# Side-chain edits in an antibody Fv against the ribonuclease P protein

The target is the protein component of ribonuclease P from Clostridium botulinum: MKENKIRKNKEFRHVYRRGKSYSNRLLVLYICKNRCNINRLGVSVSKKVGKSVIRNRVKRLIKESYRLNLDENMKKGYDLVFIARNSSNDRDYKDIESALINLLKKAGIYN

The starting binder is an antibody Fv: VH: QVQLVQSGAEVKKPGSSVKVSCKASGGTFGNYNIHWVRQAPGQGLEWMGIIFILLGETYYNQRFKGRVTITADESTSTAYMELSSLRSEDTAVYYCARMGFGPYTDDIEAVWGQGTLVTVSS VL: DIVMTQTPLSLSVTPGQPASISCRSSQSLVDIYGNNVLHWYLQKPGQSPQLLIYEASNRASGVPDRFSGSGSGTDFTLKISRVEAEDVGVYYCMQDLEDRDTFGQGTKLEIK

Computed backbone of the complex, before any changes:
Amino acid sequence: MKENKIRKNKEFRHVYRRGKSYSNRLLVLYICKNRCNINRLGVSVSKKVGKSVIRNRVKRLIKESYRLNLDENMKKGYDLVFIARNSSNDRDYKDIESALINLLKKAGIYN
Amino acid sequence: QVQLVQSGAEVKKPGSSVKVSCKASGGTFGNYNIHWVRQAPGQGLEWMGIIFILLGETYYNQRFKGRVTITADESTSTAYMELSSLRSEDTAVYYCARMGFGPYTDDIEAVWGQGTLVTVSS
Amino acid sequence: DIVMTQTPLSLSVTPGQPASISCRSSQSLVDIYGNNVLHWYLQKPGQSPQLLIYEASNRASGVPDRFSGSGSGTDFTLKISRVEAEDVGVYYCMQDLEDRDTFGQGTKLEIK
């Protein structure tokens, strides 16, 4: 369906409890197999990252980075939640993109 | 590889509070979900609450009516459980526990602390 | 909260014989991904609990294959094909479907 996003708090918490986690300096990725043939994206930005304007910018950078780096060879069937760490508060698109790609590779779903 | 080491036994009077610590070693502390579970003498396991450390979110068993507070300190890799307004029925062994998958394994990792006996006596 | 009911509460078994423990939940334990989020723990005398089975049927690392779990929805079973002396202790089922976990009452296993 057109819903490639995780939206409900219950779904986020499910991934936090049952997912594998991978981290680097800027981001954490929780990843969990789903029963769909598509990947679904969730993005969470802790209040520790900053005020609302900063959090919304970081969230947008993560979502845009994910969308622009989708690949046909990427493994499917996963719910992915990216969580921004404090050090992401002043990073630009290239820094966020690099961190996101790093985690997708660590998780073994991005060639 | 992950270990949870808890603070030592305590003897408390009714009406006071206790704060039990749970120090983690190994792994990345911020990625952990830490549970607190207690066991009264001769009784079963009772879940008290959980903290999602990275998010700073907590959820509690309503049975404790707001008497329990769970916190974490990332700088010392230590989680805490504080139980207030102690009663004699709060005499129990208190465990911290971590459960989840490691980054490079399909096996779930369940690690429990050694337990902390809290005795509440008048 | 989801109520977890274990039967029997106590079990005496001759070494080498099978044992079976039942756990029923007050509501379905099937999560949004179709997994049964029911787990089995063993607490040996004087020890912290240890995970045996997760998600109804998956053995945790290092758990002997004489332990098996089955069931779905609200009705779950832990089986020990051949009980050994080291299996004594209290067995608990536990659910973590939502944000508030609950344990069964426990089943004490003893050797005759």

The site is rich in basic residues. A helix presents Arg13, His14, Tyr16, Arg17 and Arg18, neighbouring strands contribute Lys20, Ser21, Val28, Tyr30 and Ile83, and loops add Arg35 and Arg85.

Binder residues are labelled HC (heavy chain) or LC (light chain), and unlabelled residues belong to the target. Numbering is sequential along each chain and follows no antibody scheme. Each trial edits the best design so far, called the parent. All structures and binding outcomes are computed; none is measured.

## 1. HC positions 31, 33 and 56

The edits are HC asparagine 31 to threonine, HC asparagine 33 to leucine and HC glycine 56 to aspartate. HC Asn31 lies against Ser21 and hydrogen-bonds through its backbone to Tyr30, HC Asn33 bonds to the Tyr16 backbone, and HC Gly56 has no lasting contact. If these edits are made, the binder is predicted to bind better, and it becomes the parent.

HC Thr31 keeps the Tyr30 bond and meets Val28, HC Leu33 rests on Arg17, and HC Asp56 remains unengaged. Added nonpolar contact may explain the gain, although no single edit can be credited.

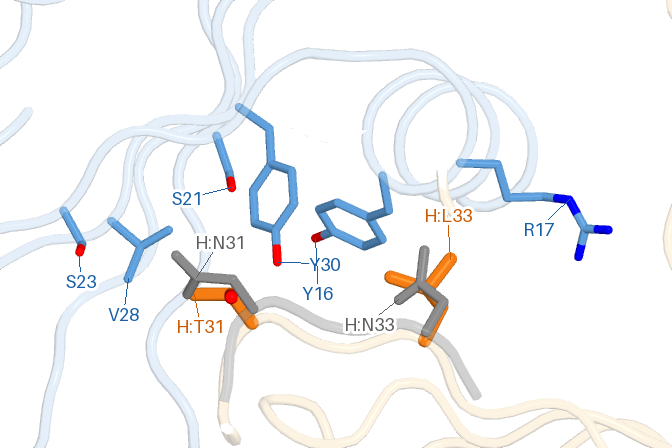
HC asparagine 31 to threonine and HC asparagine 33 to leucine, with old side chains gray, new ones orange, and target Tyr16, Arg17, Ser21, Val28 and Tyr30 blue. In every panel, a dashed line is a polar contact in that particular model; some don't hold up in repeat predictions, and the text doesn't count them.

## 2. HC position 31

The edit is HC threonine 31 to isoleucine, at a residue touching Val28 and Tyr30. With it applied, predicted binding is roughly maintained, and the parent stays.

Isoleucine reproduces both contacts. The Tyr30 bond uses the binder's backbone, which may be why a larger side chain adds little.

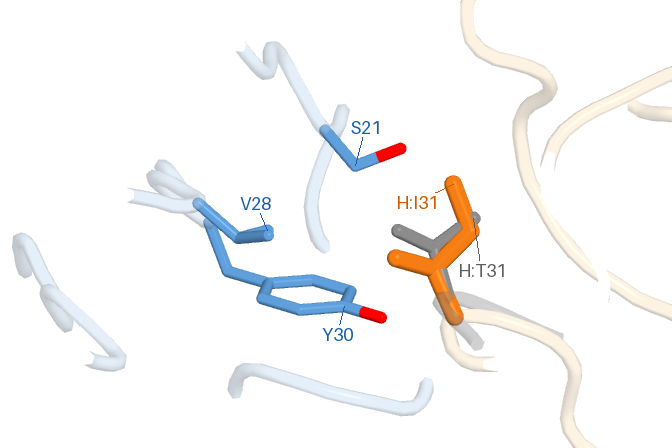
HC threonine 31 to isoleucine, beside Ser21, Val28 and Tyr30.

## 3. LC position 35

LC asparagine 35 to aspartate alters a residue with no persistent target contact. Under this variant, interaction is expected to be disfavoured, and the edit is dropped.

The aspartate forms a salt bridge with Arg35, but HC Tyr59 leaves Arg13, LC Tyr33 leaves Asn34, and LC Asp31 loses its hydrogen bond to His14. These losses may outweigh the new pairing.

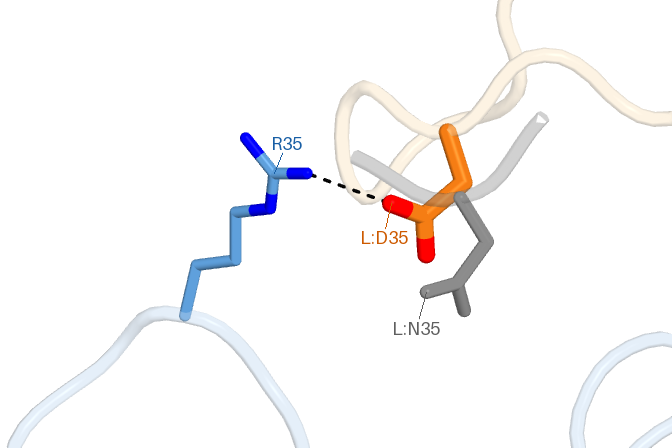
LC asparagine 35 to aspartate, beside Arg35.

## 4. HC position 105 and LC position 98

HC threonine 105 to serine accompanies LC glutamate 98 to aspartate. In the parent, the threonine has no stable partner, while the glutamate makes a salt bridge with Lys10. Predicted affinity stays about the same, and the parent is retained.

Both shorter side chains only graze the target. The Lys10 bridge thus appears dispensable, though new HC hydrogen bonds to Ser21 and Ser23 could mask its loss.

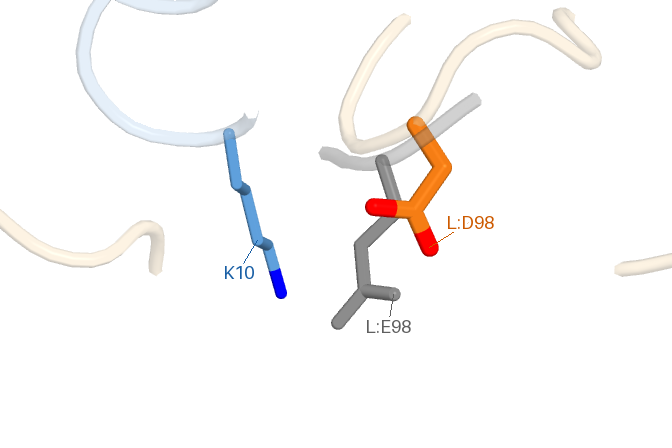
LC glutamate 98 to aspartate, beside Lys10.

## 5. HC positions 35 and 103, LC position 101

This trial combines HC histidine 35 to glutamate, HC proline 103 to leucine and LC aspartate 101 to leucine. The histidine skims Arg17, the proline rests on Tyr22, and the aspartate pairs with Arg17. If all three are made, the binder is expected to bind about equally well, so none is kept.

HC Glu35 takes over the Arg17 salt bridge, while neither leucine engages firmly. One acidic partner plausibly substitutes for another.

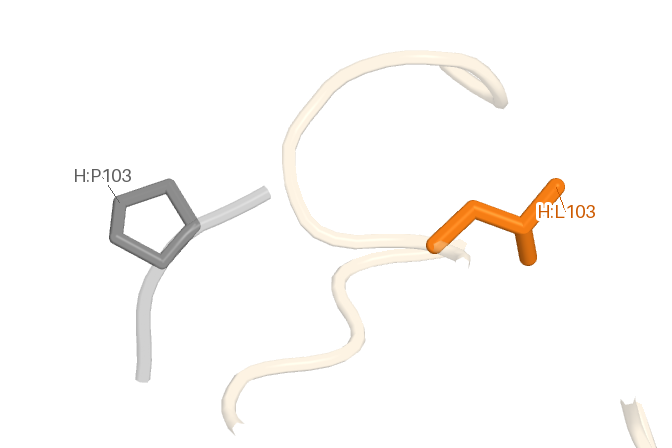
HC proline 103 to leucine, with the old binder laid onto the new pose and no target residue near enough to draw.

## 6. HC positions 31 and 55, LC position 33

The edits are HC threonine 31 to serine, HC leucine 55 to proline and LC tyrosine 33 to asparagine. The threonine contacts Val28 and Tyr30, the leucine covers Tyr16 and Ile83, and the tyrosine reaches His14, Asn34, Arg35 and Asp79. With these applied, modelled binding is enhanced, and all three carry forward.

HC Ser31 retains the Tyr30 bond, HC Pro55 still covers Tyr16 and Ile83, and LC Asn33 hydrogen-bonds to His14 and the Lys33 backbone. HC Asp56 also gains a salt bridge with Lys48. Proline may stiffen CDR-H2 in a useful shape, but this trial cannot separate the contributions.

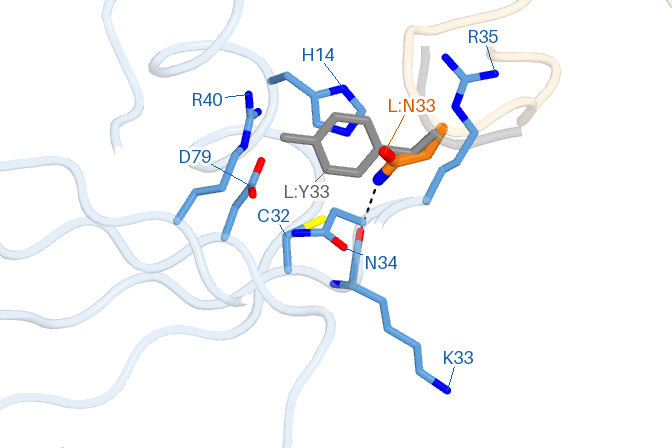
LC tyrosine 33 to asparagine, among His14, Lys33, Asn34, Arg35 and Asp79.

## 7. HC position 50 and LC position 39

HC isoleucine 50 to aspartate is paired with LC histidine 39 to glutamine. The old residues lightly touch Arg17 and Arg18, respectively. Under this variant, interaction is predicted to be disfavoured, and the parent stands.

HC Asp50 forms a salt bridge with Arg17, LC Gln39 remains marginal, and HC Asp56 loses Lys48. Arg17 already has acidic partners, so another may not repay the cost of removing water from a carboxylate.

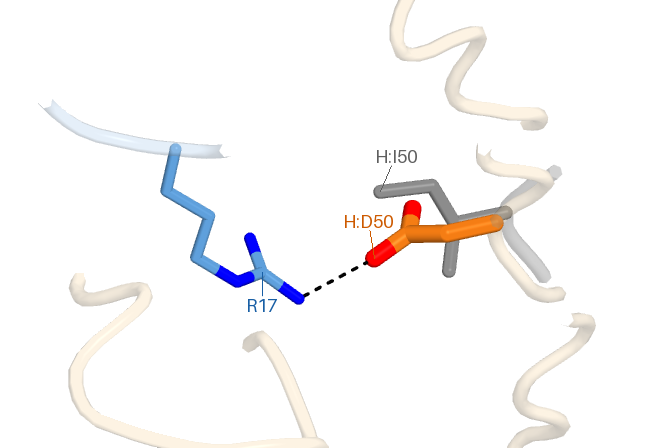
HC isoleucine 50 to aspartate, beside Arg17.

## 8. LC position 34

LC glycine 34 to tryptophan replaces a residue that scarcely reaches Arg35. Predicted affinity goes up, and the variant becomes the parent.

The tryptophan lies against Arg35. A broad aromatic ring suits the flat, charged end of arginine, which probably explains the gain despite lost bonds to Lys48 and Lys20 elsewhere.

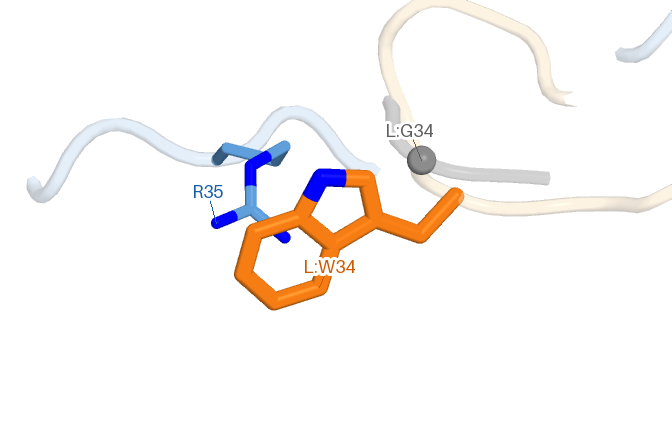
LC glycine 34 to tryptophan, beside Arg35.

## 9. HC positions 101 and 102

In CDR-H3, the edits are HC phenylalanine 101 to lysine and HC glycine 102 to serine. The phenylalanine rests on Arg18 and Lys20, and the glycine brushes Lys20 and Ser21. If both are made, the binder is predicted to bind better, and both are adopted.

HC Lys101 lies along Gly19 and Lys20, HC Ser102 stays peripheral, and HC Ser31 gains a hydrogen bond to Ser21. The contacts do not clearly explain why this pair suits so basic a surface.

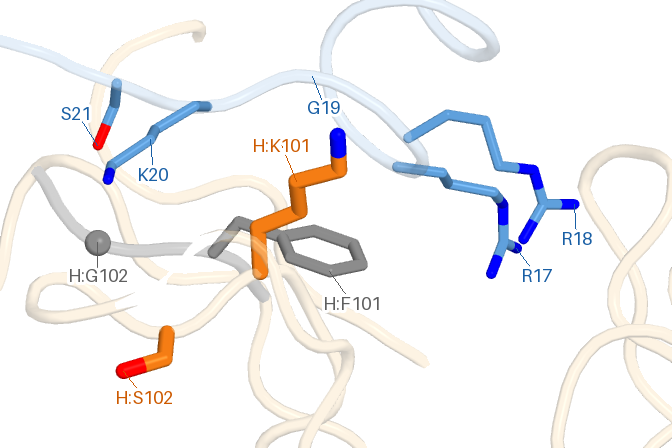
HC phenylalanine 101 to lysine and HC glycine 102 to serine, beside Arg18, Gly19, Lys20 and Ser21.

## 10. HC position 55

HC proline 55 to leucine restores the starting residue over Tyr16 and Ile83. With this edit applied, computed binding is reduced, so proline stays.

Leucine touches the same pair, but HC Phe52 loses Arg13 and Arg17, and HC Ser31 loses Ser21. Proline's advantage may therefore lie in how it positions neighbouring residues.

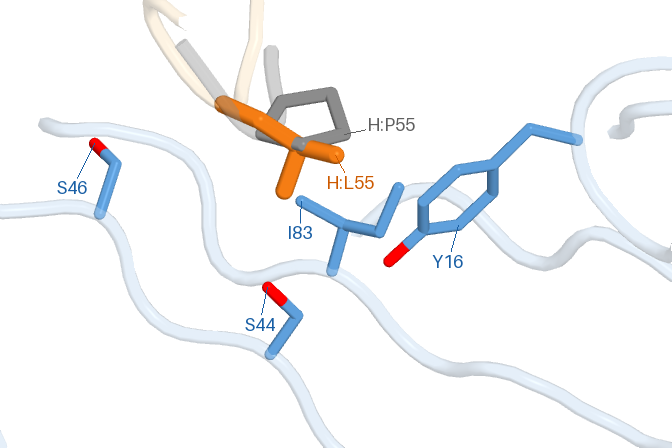
HC proline 55 to leucine, beside Tyr16, Ser44, Ser46 and Ile83.

## 11. HC positions 35, 54 and 101

The edits are HC histidine 35 to glutamine, HC leucine 54 to glutamine and HC lysine 101 to glutamate. The histidine grazes Arg17, the leucine covers Val28, Ile83 and Arg85, and the lysine meets Gly19 and Lys20. Under this variant, interaction is expected to be strongly disfavoured, and the parent is kept.

HC Gln35 has no lasting contact, HC Gln54 loses Arg85, and HC Glu101 touches Lys20 without forming a salt bridge. A polar amide on the hydrophobic Val28 and Ile83 is a plausible cost, though its share is not isolated.

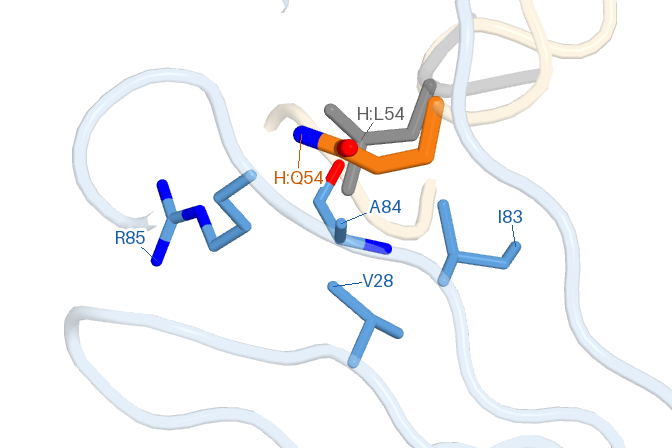
HC leucine 54 to glutamine, beside Val28, Ile83, Ala84 and Arg85.

## 12. HC positions 30, 55 and 105

This trial joins HC glycine 30 to asparagine, HC proline 55 to leucine and HC threonine 105 to serine. The glycine skims Tyr30, the proline covers Tyr16 and Ile83, and the threonine brushes Lys20. Predicted affinity goes down sharply, and the edits are discarded.

HC Asn30 just reaches Arg85, HC Leu55 spreads onto Ser44 and Ser46, and the HC Ser105 backbone bonds to Lys20. Hydrogen bonds to Ser21 and Ser23 disappear. Replacing both a glycine and a proline may disturb loop shapes more than the added contacts can offset.

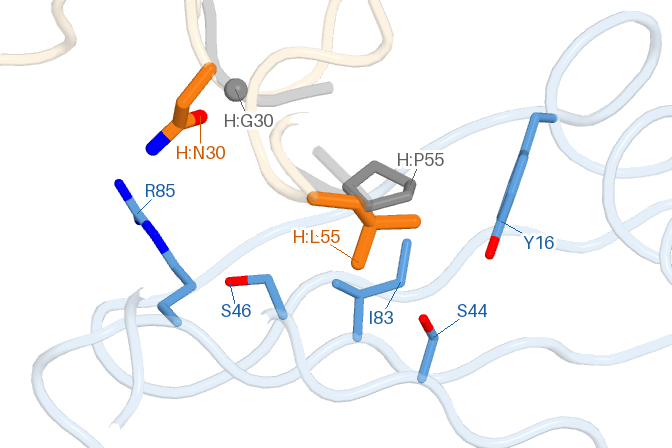
HC proline 55 to leucine and HC glycine 30 to asparagine, beside Tyr16, Ser44, Ser46, Ile83 and Arg85.

## 13. HC positions 31 and 33

HC serine 31 to asparagine and HC leucine 33 to asparagine restore two starting residues. The serine bonds to Ser21 and Tyr30, and the leucine rests on Tyr16 and Arg17. If both edits are made, the binder is predicted to bind worse, so the parent remains.

HC Asn31 keeps Ser21 but loses Tyr30, while HC Asn33 trades its packing for a bond to the Tyr16 backbone. As in trial 1, nonpolar contact with the helix seems preferable, but the two positions again change together.

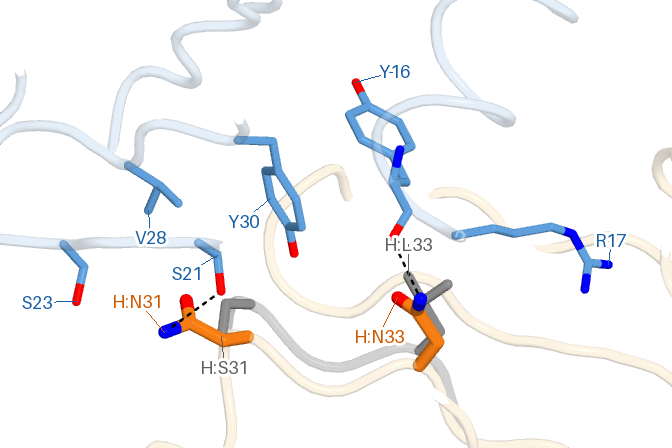
HC serine 31 to asparagine and HC leucine 33 to asparagine, beside Tyr16, Arg17, Ser21 and Tyr30.

## 14. HC position 55, LC positions 33 and 34

The edits are HC proline 55 to leucine, LC asparagine 33 to lysine and LC tryptophan 34 to glycine. The proline covers Tyr16 and Ile83, the asparagine engages His14 and Lys33 through Arg35, and the tryptophan lies on Arg35. With these applied, modelled binding is reduced, and none is retained.

HC Leu55 keeps the proline's partners, LC Lys33 pairs with Asp79 but approaches the like-charged Arg40, and LC Gly34 hardly reaches Arg35. Trials 8 and 10 suggest that the two reversions could account for the decline, leaving the lysine's effect uncertain.

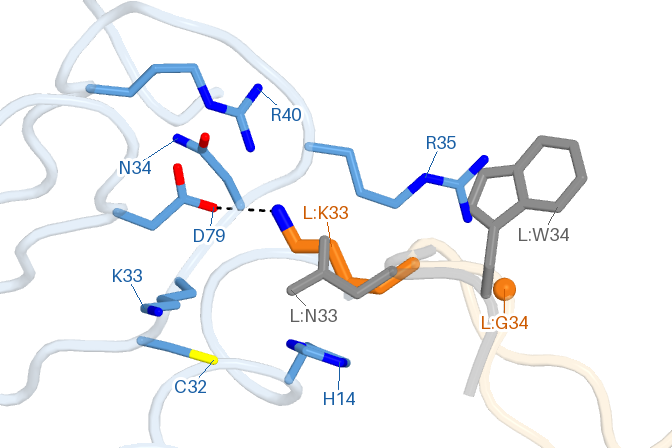
LC asparagine 33 to lysine and LC tryptophan 34 to glycine, among His14, Lys33, Asn34, Arg35, Arg40 and Asp79.

## The resulting design and the target's preferences

The best design comes from trial 9, accumulates the edits of trials 1, 6, 8 and 9, and is predicted to bind far better than the start: VH: QVQLVQSGAEVKKPGSSVKVSCKASGGTFGSYLIHWVRQAPGQGLEWMGIIFILPDETYYNQRFKGRVTITADESTSTAYMELSSLRSEDTAVYYCARMGKSPYTDDIEAVWGQGTLVTVSS VL: DIVMTQTPLSLSVTPGQPASISCRSSQSLVDINWNNVLHWYLQKPGQSPQLLIYEASNRASGVPDRFSGSGSGTDFTLKISRVEAEDVGVYYCMQDLEDRDTFGQGTKLEIK

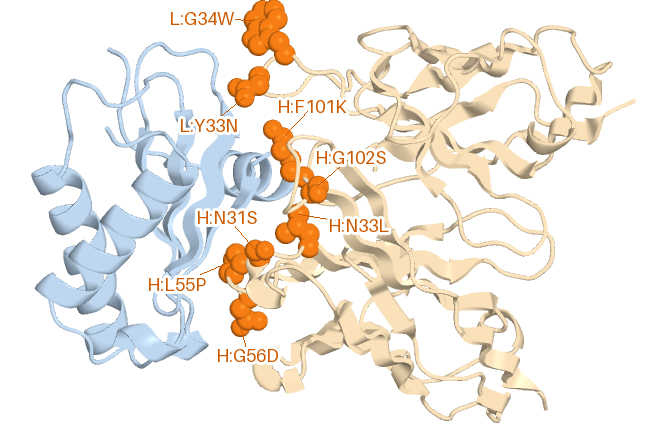
The whole final complex, with the target pale blue, the binder pale orange and side chains that differ from the start as orange spheres.

The predictions favour nonpolar side chains at HC Leu33, HC Phe52, HC Leu54 and HC Pro55, covering Tyr16, Arg17, Val28 and Ile83. Acidic residues surround this core: LC Asp31, LC Asp96, LC Glu98 and LC Asp101 meet the helical arginines, while HC Asp106, HC Asp56 and HC Glu74 meet Lys20, Lys48 and Arg85, respectively. Compact polar residues, HC Ser31 and LC Asn33, supply hydrogen bonds.

The best-supported choices are proline over leucine at HC 55 and tryptophan over glycine at LC 34, since each is tested alone. The other retained edits, including HC Lys101, are supported only in combination. The predictions discourage polar replacements in the nonpolar core and give no reward for further acids facing Arg17 or Arg35. On this basic surface, they favour edits that add packing while preserving loop shape.